Our target is YdaF, a putative ribosomal N-acetyltransferase from Pseudomonadota. The surface the binder covers runs from a short stretch of helix across neighbouring strands and loops, mixing nonpolar side chains with charged ones.

Here is the target: MPAPPLSTVRLELHPATAEDAAAVLAWQRANRTHLQAWEPLRADAFYTLEAQRARLQAQADATASGAALHWLIVCKQRDVLIGECALTNLVRGLFQACHLGFALAASAQGQGLMAEALGSVIEHAFAELDLHRIMANYRPENLRSAQLLRRLGFEREGFARAYLKINGQWADHVLTSLLNPAHAS

And here is the starting design, a 69-residue minibinder: MEDLSSEETRRRAEERLDEIERQFKDPEDREFVRELFDMVEENFRKNPSSKRSKRALLDFLDKIEAEAR

The two are predicted to dock like this:
């Protein structure tokens, strides 16, 4: 089953599917320079319809297996794709946790839109999926992401040396998590 | 430009952060930026011969400085 649709005051979050490939490609191309510093280095082949369709299908497959949930974030007023977010590495049982990832268009920054979107995603993870904790990691120099996660209540747990290869270089990350407040210690 | 000793690199990084912090008007933002710096600087201090750790410290300062503008 795909990710359930979520709705906020200004946003619709709906499941990412292979049928969205053209819209996602356009969005990826428009935001390539903006996102490049914070994402793995992408070959030119990434910016093709075929690659985006394949990527979105893989996301749908991971969702069907219960390992992830992927959303596209659309502004209600203009009906325009402004970003994406996901819960990934979703493991039930004794772990009962996941990772949170997100990306926002440069033109949509500074309006509280990602905080609004992620608030609904976090509520879904805790209330509907009964997850215990959500992890989110960021490069220390990614101040926008750092401030967003702090505002959402994520707390620092550590510093991971050379955690991921971002834009061609191994990058340190701050490790954070958010615990489900409905779960008793 | 010649490579600086790790001690001189850390000293100049601290001075540079002090200058950058003055550009942030919100005291809470300044405190948070300082917290992030402390983690990156600690990693460099523990691995002073690492070119990756030195680059990370300098890249942090470059990016935070750009954000402060």
């Amino acid at each position: 089953m795909p990710a359930p649709p979520l709705s906020t005051v200004r946003l619709e979050l709906h499941p990412a599917t292979a049928e969205d490939a053209a819209a996602v490609l356009a969005w990826q191309r428009a935001n390539r320079t903006h996102l490049q510093a914070w994402e793995p280095l992408r070959a030119d082949a990434f910016y093709t319809l075929e690659a985006q369709r394949a990527r979105l299908q893989a996301q749908a497959d991971a969702t069907a297996s219960g390992a992830a949930l992927h959303w596209l974030i659309v502004c209600k007023q203009r009906d325009v794709l402004i970003g994406e977010c996901a819960l990934t590495n979703l493991v039930r049982g004794l772990f009962q946790a996941c990772h949170l990832g997100f990306a926002l268009a440069a033109s949509a920054q500074g309006q509280g839109l990602m905080a609004e979107a992620l608030g609904s995603v976090i509520e879904h993870a805790f209330a509907e999926l009964d997850l215990h904790r959500i992890m989110a990691n960021y490069r220390p120099e990614n101040l926008r992401s750092a401030q967003l996660l702090r505002r959402l209540g994520f707390e620092r747990e550590g510093f991971a040396r050379a955690y991921l290869k971002i834009n061609g270089q191994w990058a340190d990350h701050v490790l954070t998590s958010l615990l489900n407040p409905a779960h008793a210690s | 430009m010649e490579d600086l000793s790790s001690e001189e690199t850390r000293r100049r990084a601290e001075e540079r952060l002090d200058e950058i912090e003055r550009q942030f008007k919100d005291p809470e933002d300044r405190e948070f930026v300082r917290e992030l710096f402390d983690m990156v600087e600690e990693n460099f201090r523990k691995n002073p011969s690492s070119k990756r750790s030195k680059r990370a410290l300098l890249d942090f300062l470059d990016k935070i400085e750009a954000e402060a503008r």

Every structure and binding outcome we discuss is a computational estimate, and none has been measured. Each trial changes the binder and compares it with the parent, the best design so far.

## Trial 1: Asn43→Trp

Asn43, in the binder's second helix, rests against the target's Phe159 and Arg161 and hydrogen-bonds to its Asp172. The computed outcome of Asn43→Trp is strongly negative for binding. The model cannot place this variant reliably, so we can only suspect that the indole is too bulky.

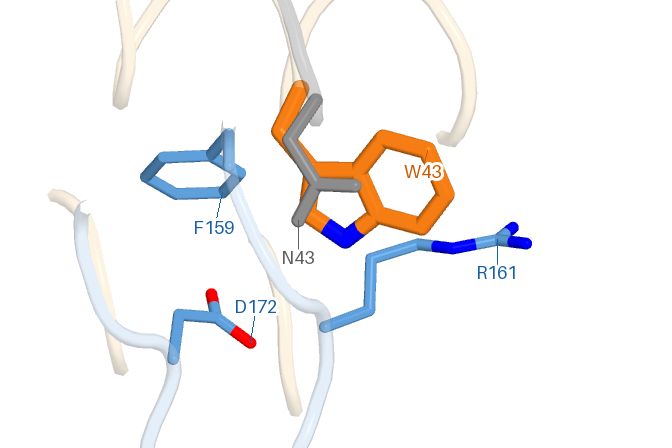
Asn43→Trp beside the target's Phe159, Arg161 and Asp172, with the old side chain gray, the new one orange and target residues blue. Each close-up shows one of several predicted models, with close polar atoms joined by dashes; the text counts only contacts that most of the models share.

## Trial 2: Arg52→Val

Arg52, in the third helix, forms a salt bridge with the target's Asp172 and touches its Ala162 and Trp170, though it also sits near the like-charged Arg161. Should we make Arg52→Val, recognition is predicted to deteriorate sharply. No dependable bound structure emerges. Valine has neither arginine's reach nor its charge, which may explain the loss.

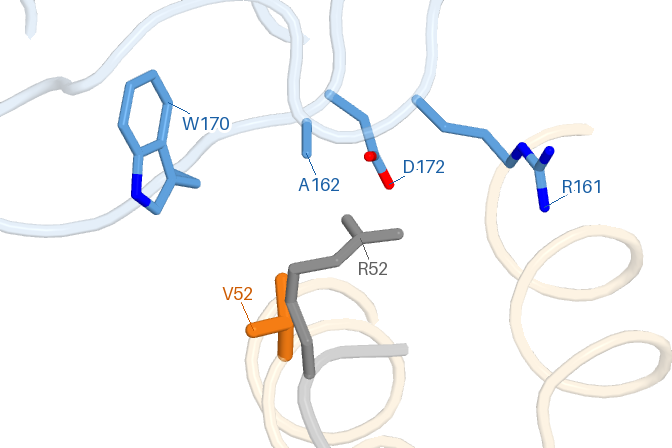
Arg52→Val with the target's Arg161, Ala162, Trp170 and Asp172.

## Trial 3: Asp59→Thr

Asp59, also in the third helix, only grazes the target's Gln169. With Asp59→Thr, the binder is expected to bind more strongly. Threonine settles against the target's Glu141, and removing a negative charge near that glutamate plausibly relieves repulsion. This becomes the parent.

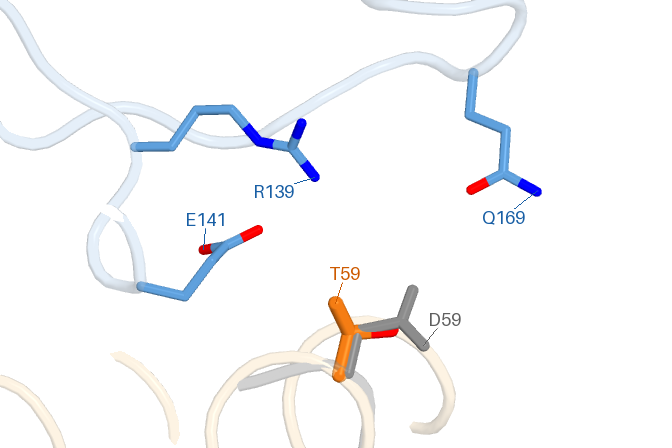
Asp59→Thr with the target's Arg139, Glu141 and Gln169.

## Trial 4: Asn43→Lys

In this parent, Asn43 lies against the target's Phe159 and Arg161. Given Asn43→Lys, predicted binding drops steeply. Lysine gains a salt bridge to the target's Asp172, but the binder's Arg52 loses its own, along with its contact with the target's Ala162. Like tryptophan, lysine may be too large here, and it seems to compete with Arg52.

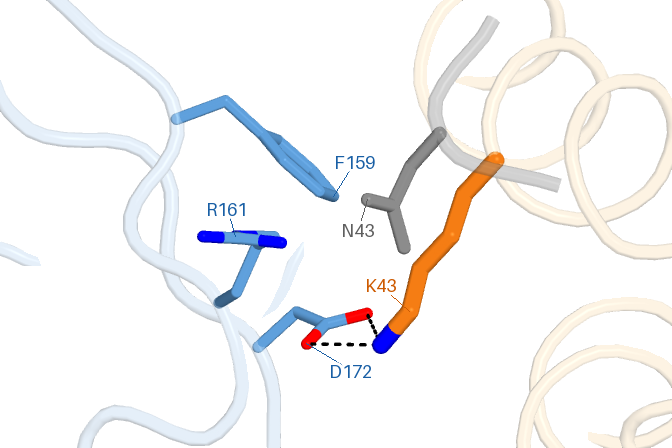
Asn43→Lys with the target's Phe159, Arg161 and Asp172.

## Trial 5: Phe32→Met

Phe32, in the second helix, sits on the target's helix, against Leu143, Ala146, Gln147 and Arg150. The computed outcome of Phe32→Met is essentially flat. Methionine keeps those partners, although the binder's Ile64 loses touch with the target's Leu143. Apparently this patch does not require an aromatic ring. Phenylalanine stays for the next trial.

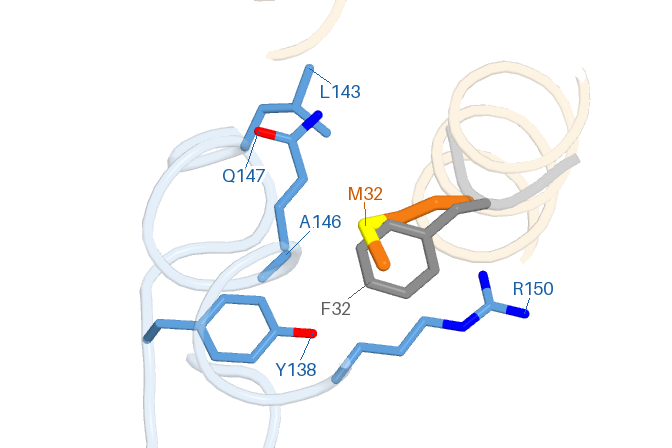
Phe32→Met with the target's Tyr138, Leu143, Ala146, Gln147 and Arg150.

## Trial 6: Glu28→Ile

Glu28, early in the second helix, just brushes the target's Arg150. Should we make Glu28→Ile, modelled recognition deteriorates. Isoleucine makes the same marginal contact, so the contacts offer no explanation. Perhaps a branched, nonpolar side chain suits this peripheral helical position poorly.

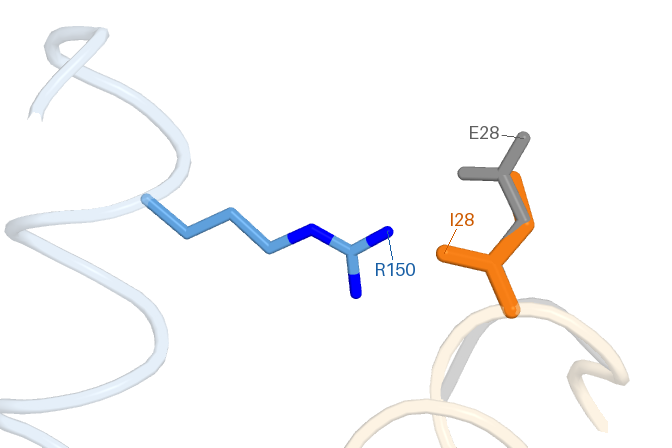
Glu28→Ile near the target's Arg150.

## Trial 7: Arg55→Val

Arg55, in the third helix, makes only glancing contact with the target's Gln169. Changed by Arg55→Val, the binder is expected to bind about as strongly. Valine has no consistent target partner, which suggests the arginine contributes little in this parent. The change is not kept.

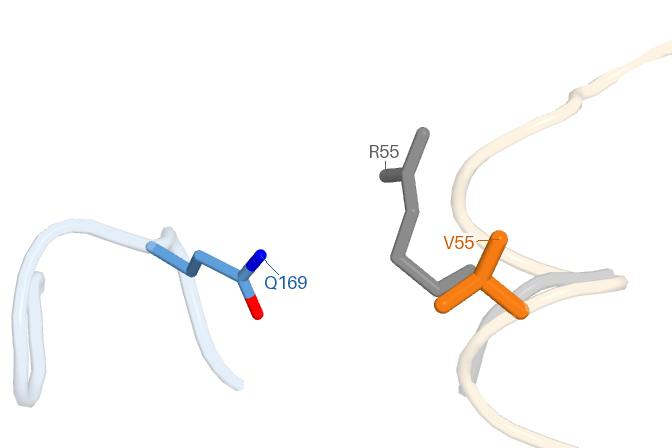
Arg55→Val near the target's Gln169.

## Trial 8: Phe32→Tyr

We return to Phe32, nestled among the target's Leu143, Ala146, Gln147 and Arg150. Given Phe32→Tyr, predicted binding falls a long way. Tyrosine hydrogen-bonds to the target's Tyr138 and Arg156 but leaves its Leu143 and Gln147. Satisfying the hydroxyl probably draws the ring out of its nonpolar seat, and the new bonds do not compensate.

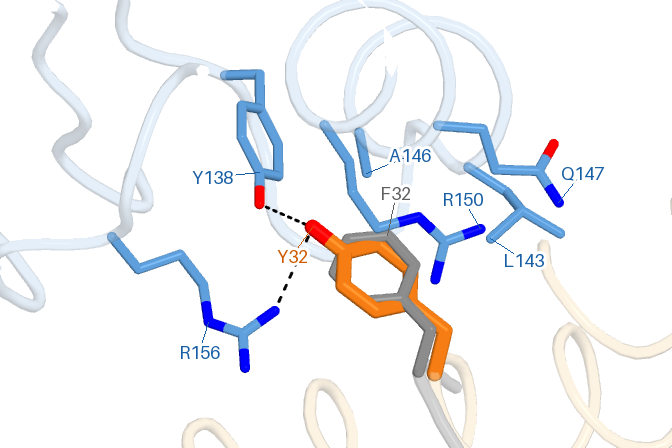
Phe32→Tyr with the target's Tyr138, Leu143, Ala146, Gln147, Arg150 and Arg156.

## Trial 9: Phe32→Leu

Phe32 starts from the same seat on the target's helix. The computed outcome of Phe32→Leu is positive for binding. Leucine touches the same target residues, Leu143, Ala146, Gln147 and Arg150, so contacts alone do not explain the gain. It may fit more snugly than a ring while being less floppy than methionine. We carry it forward.

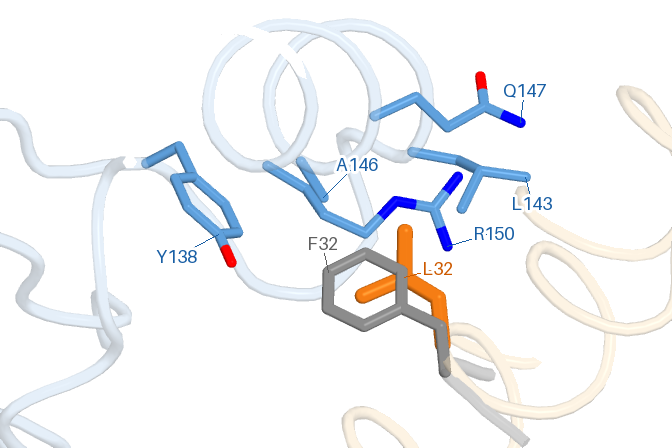
Phe32→Leu with the target's Tyr138, Leu143, Ala146, Gln147 and Arg150.

## Trial 10: Glu67→Asp

Glu67, near the end of the third helix, leans on the target's Leu143 and forms a salt bridge with its Arg144. Should we make Glu67→Asp, recognition is predicted to continue much as before. The shorter acid loses the bridge and only skims the target's Glu141 and Leu143. This peripheral ion pair seems to be worth little, and the parent stands.

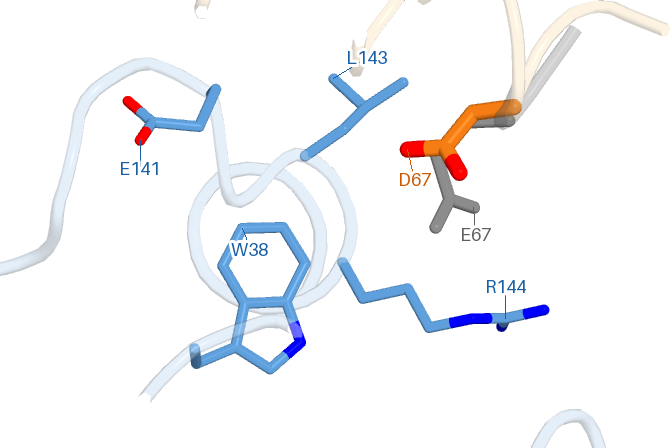
Glu67→Asp with the target's Trp38, Glu141, Leu143 and Arg144.

## Trial 11: Glu28→Asp

In the current parent, Glu28 makes a backbone hydrogen bond to the target's Arg150. With Glu28→Asp, the binder is expected to bind about as well. Aspartate retains that bond, which presumably does not depend on side-chain length. We keep glutamate.

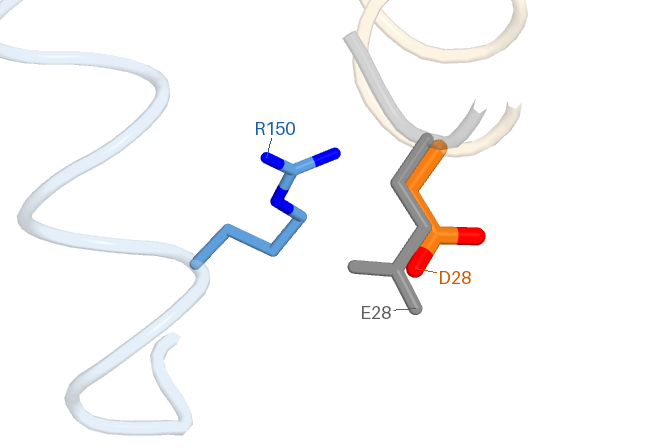
Glu28→Asp near the target's Arg150.

## Trial 12: Arg52→Ile

Arg52 here holds its salt bridge to the target's Asp172. Given Arg52→Ile, predicted binding drops heavily. Isoleucine finds no lasting contact with the target. Together with valine, it suggests that a short, branched hydrocarbon cannot replace a long, positive side chain here.

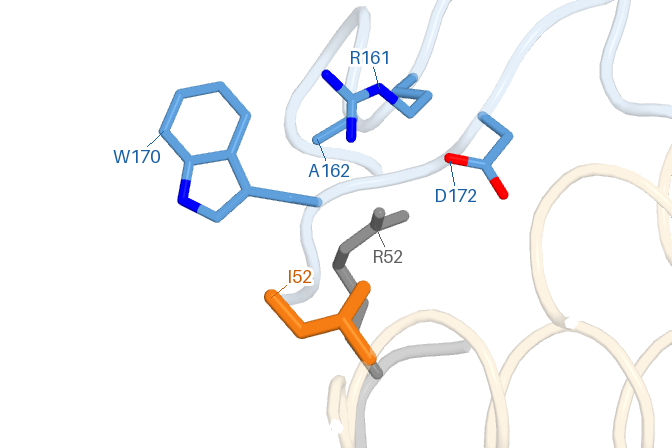
Arg52→Ile with the target's Arg161, Ala162, Trp170 and Asp172.

## Trial 13: Lys63→Trp

Lys63, in the third helix, lies along the target's Glu141. The computed outcome of Lys63→Trp is negative for binding. Tryptophan adds contacts with the target's Ala37 and Trp38, but the binder's Leu32 parts from the target's Arg150, and the binder's Ile64 from Glu141. The bulk may nudge the binder aside, and a positive charge near the glutamate is also gone.

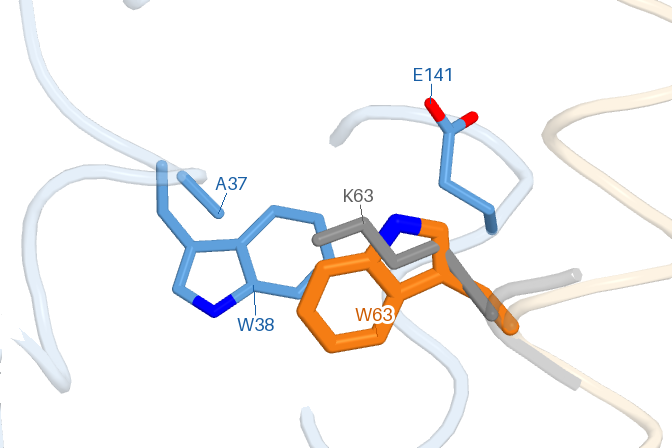
Lys63→Trp with the target's Ala37, Trp38 and Glu141.

## Trial 14: Glu28→Lys

Again Glu28 meets the target's Arg150 through a backbone hydrogen bond. Should we make Glu28→Lys, modelled recognition is largely unaltered. The bond survives the charge reversal. The position seems to accept polar residues of either charge, though isoleucine fared worse in an earlier parent. Glutamate remains.

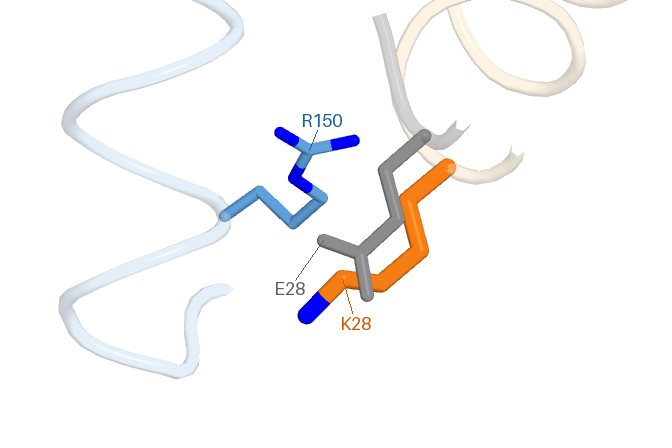
Glu28→Lys near the target's Arg150.

## Trial 15: Ser50→Glu

Ser50, in the loop between the second and third helices, has no regular contact with the target. Changed by Ser50→Glu, the binder is expected to bind more strongly. Glutamate forms a salt bridge with the target's Arg161, and the binder's Asn43 gains a hydrogen bond to that arginine, while its Leu32 loses contact with the target's Arg150. The added length and complementary charge are the likely benefit, and we keep the change.

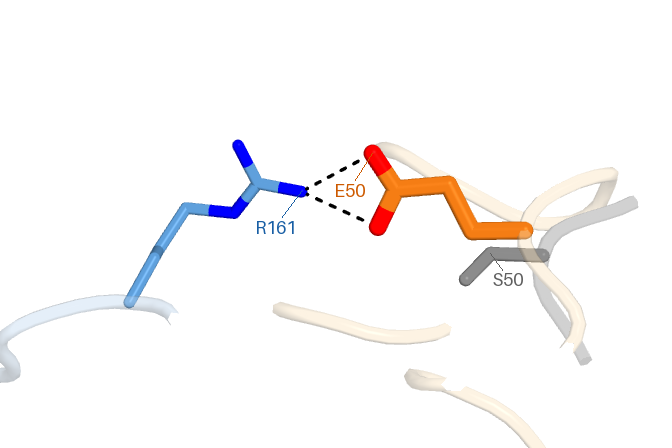
Ser50→Glu with the target's Arg161.

## What this target wants

The best design carries Phe32→Leu + Ser50→Glu + Asp59→Thr. It has a confidently modelled interface and is predicted to bind far better than the start.

Its sequence is: MEDLSSEETRRRAEERLDEIERQFKDPEDRELVRELFDMVEENFRKNPSEKRSKRALLTFLDKIEAEAR

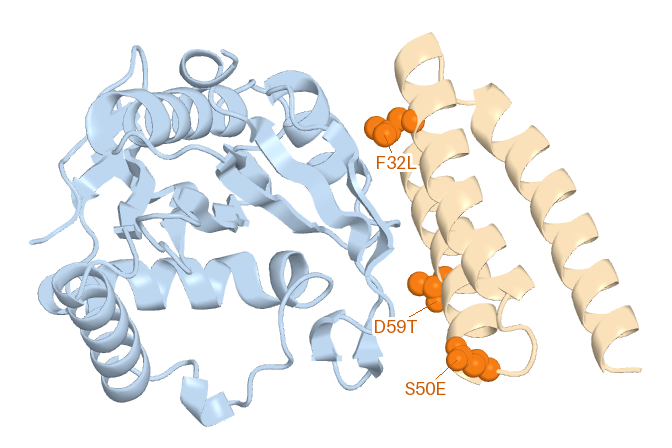
The final complex, with the target pale blue, the binder pale orange and the side chains that differ from the start as orange spheres.

The predictions favor nonpolar cover for the target's Leu143, supplied by the binder's Phe24, Leu32, Val33 and Ile64. At position 32, leucine does best, phenylalanine and methionine are tolerated, and tyrosine is costly. The binder's Leu36, Met39, Val40 and Phe60 extend the packing over the target's Tyr138, Phe159 and Pro140, though no trial tests them.

Around the target's Arg161 and Asp172, the predictions favor a compact, polar asparagine at binder position 43, glutamate at 50 and arginine at 52. That arginine looks important, although its salt bridge is absent from the final model. Beside the target's Glu141, they prefer threonine to aspartate at binder position 59, and lysine to tryptophan at 63. Binder positions 55 and 67 tolerate the changes tried, and 28 accepts either charge.

They argue against larger side chains at 43, branched hydrocarbons at 28 and 52, and new contacts won by displacing existing ones.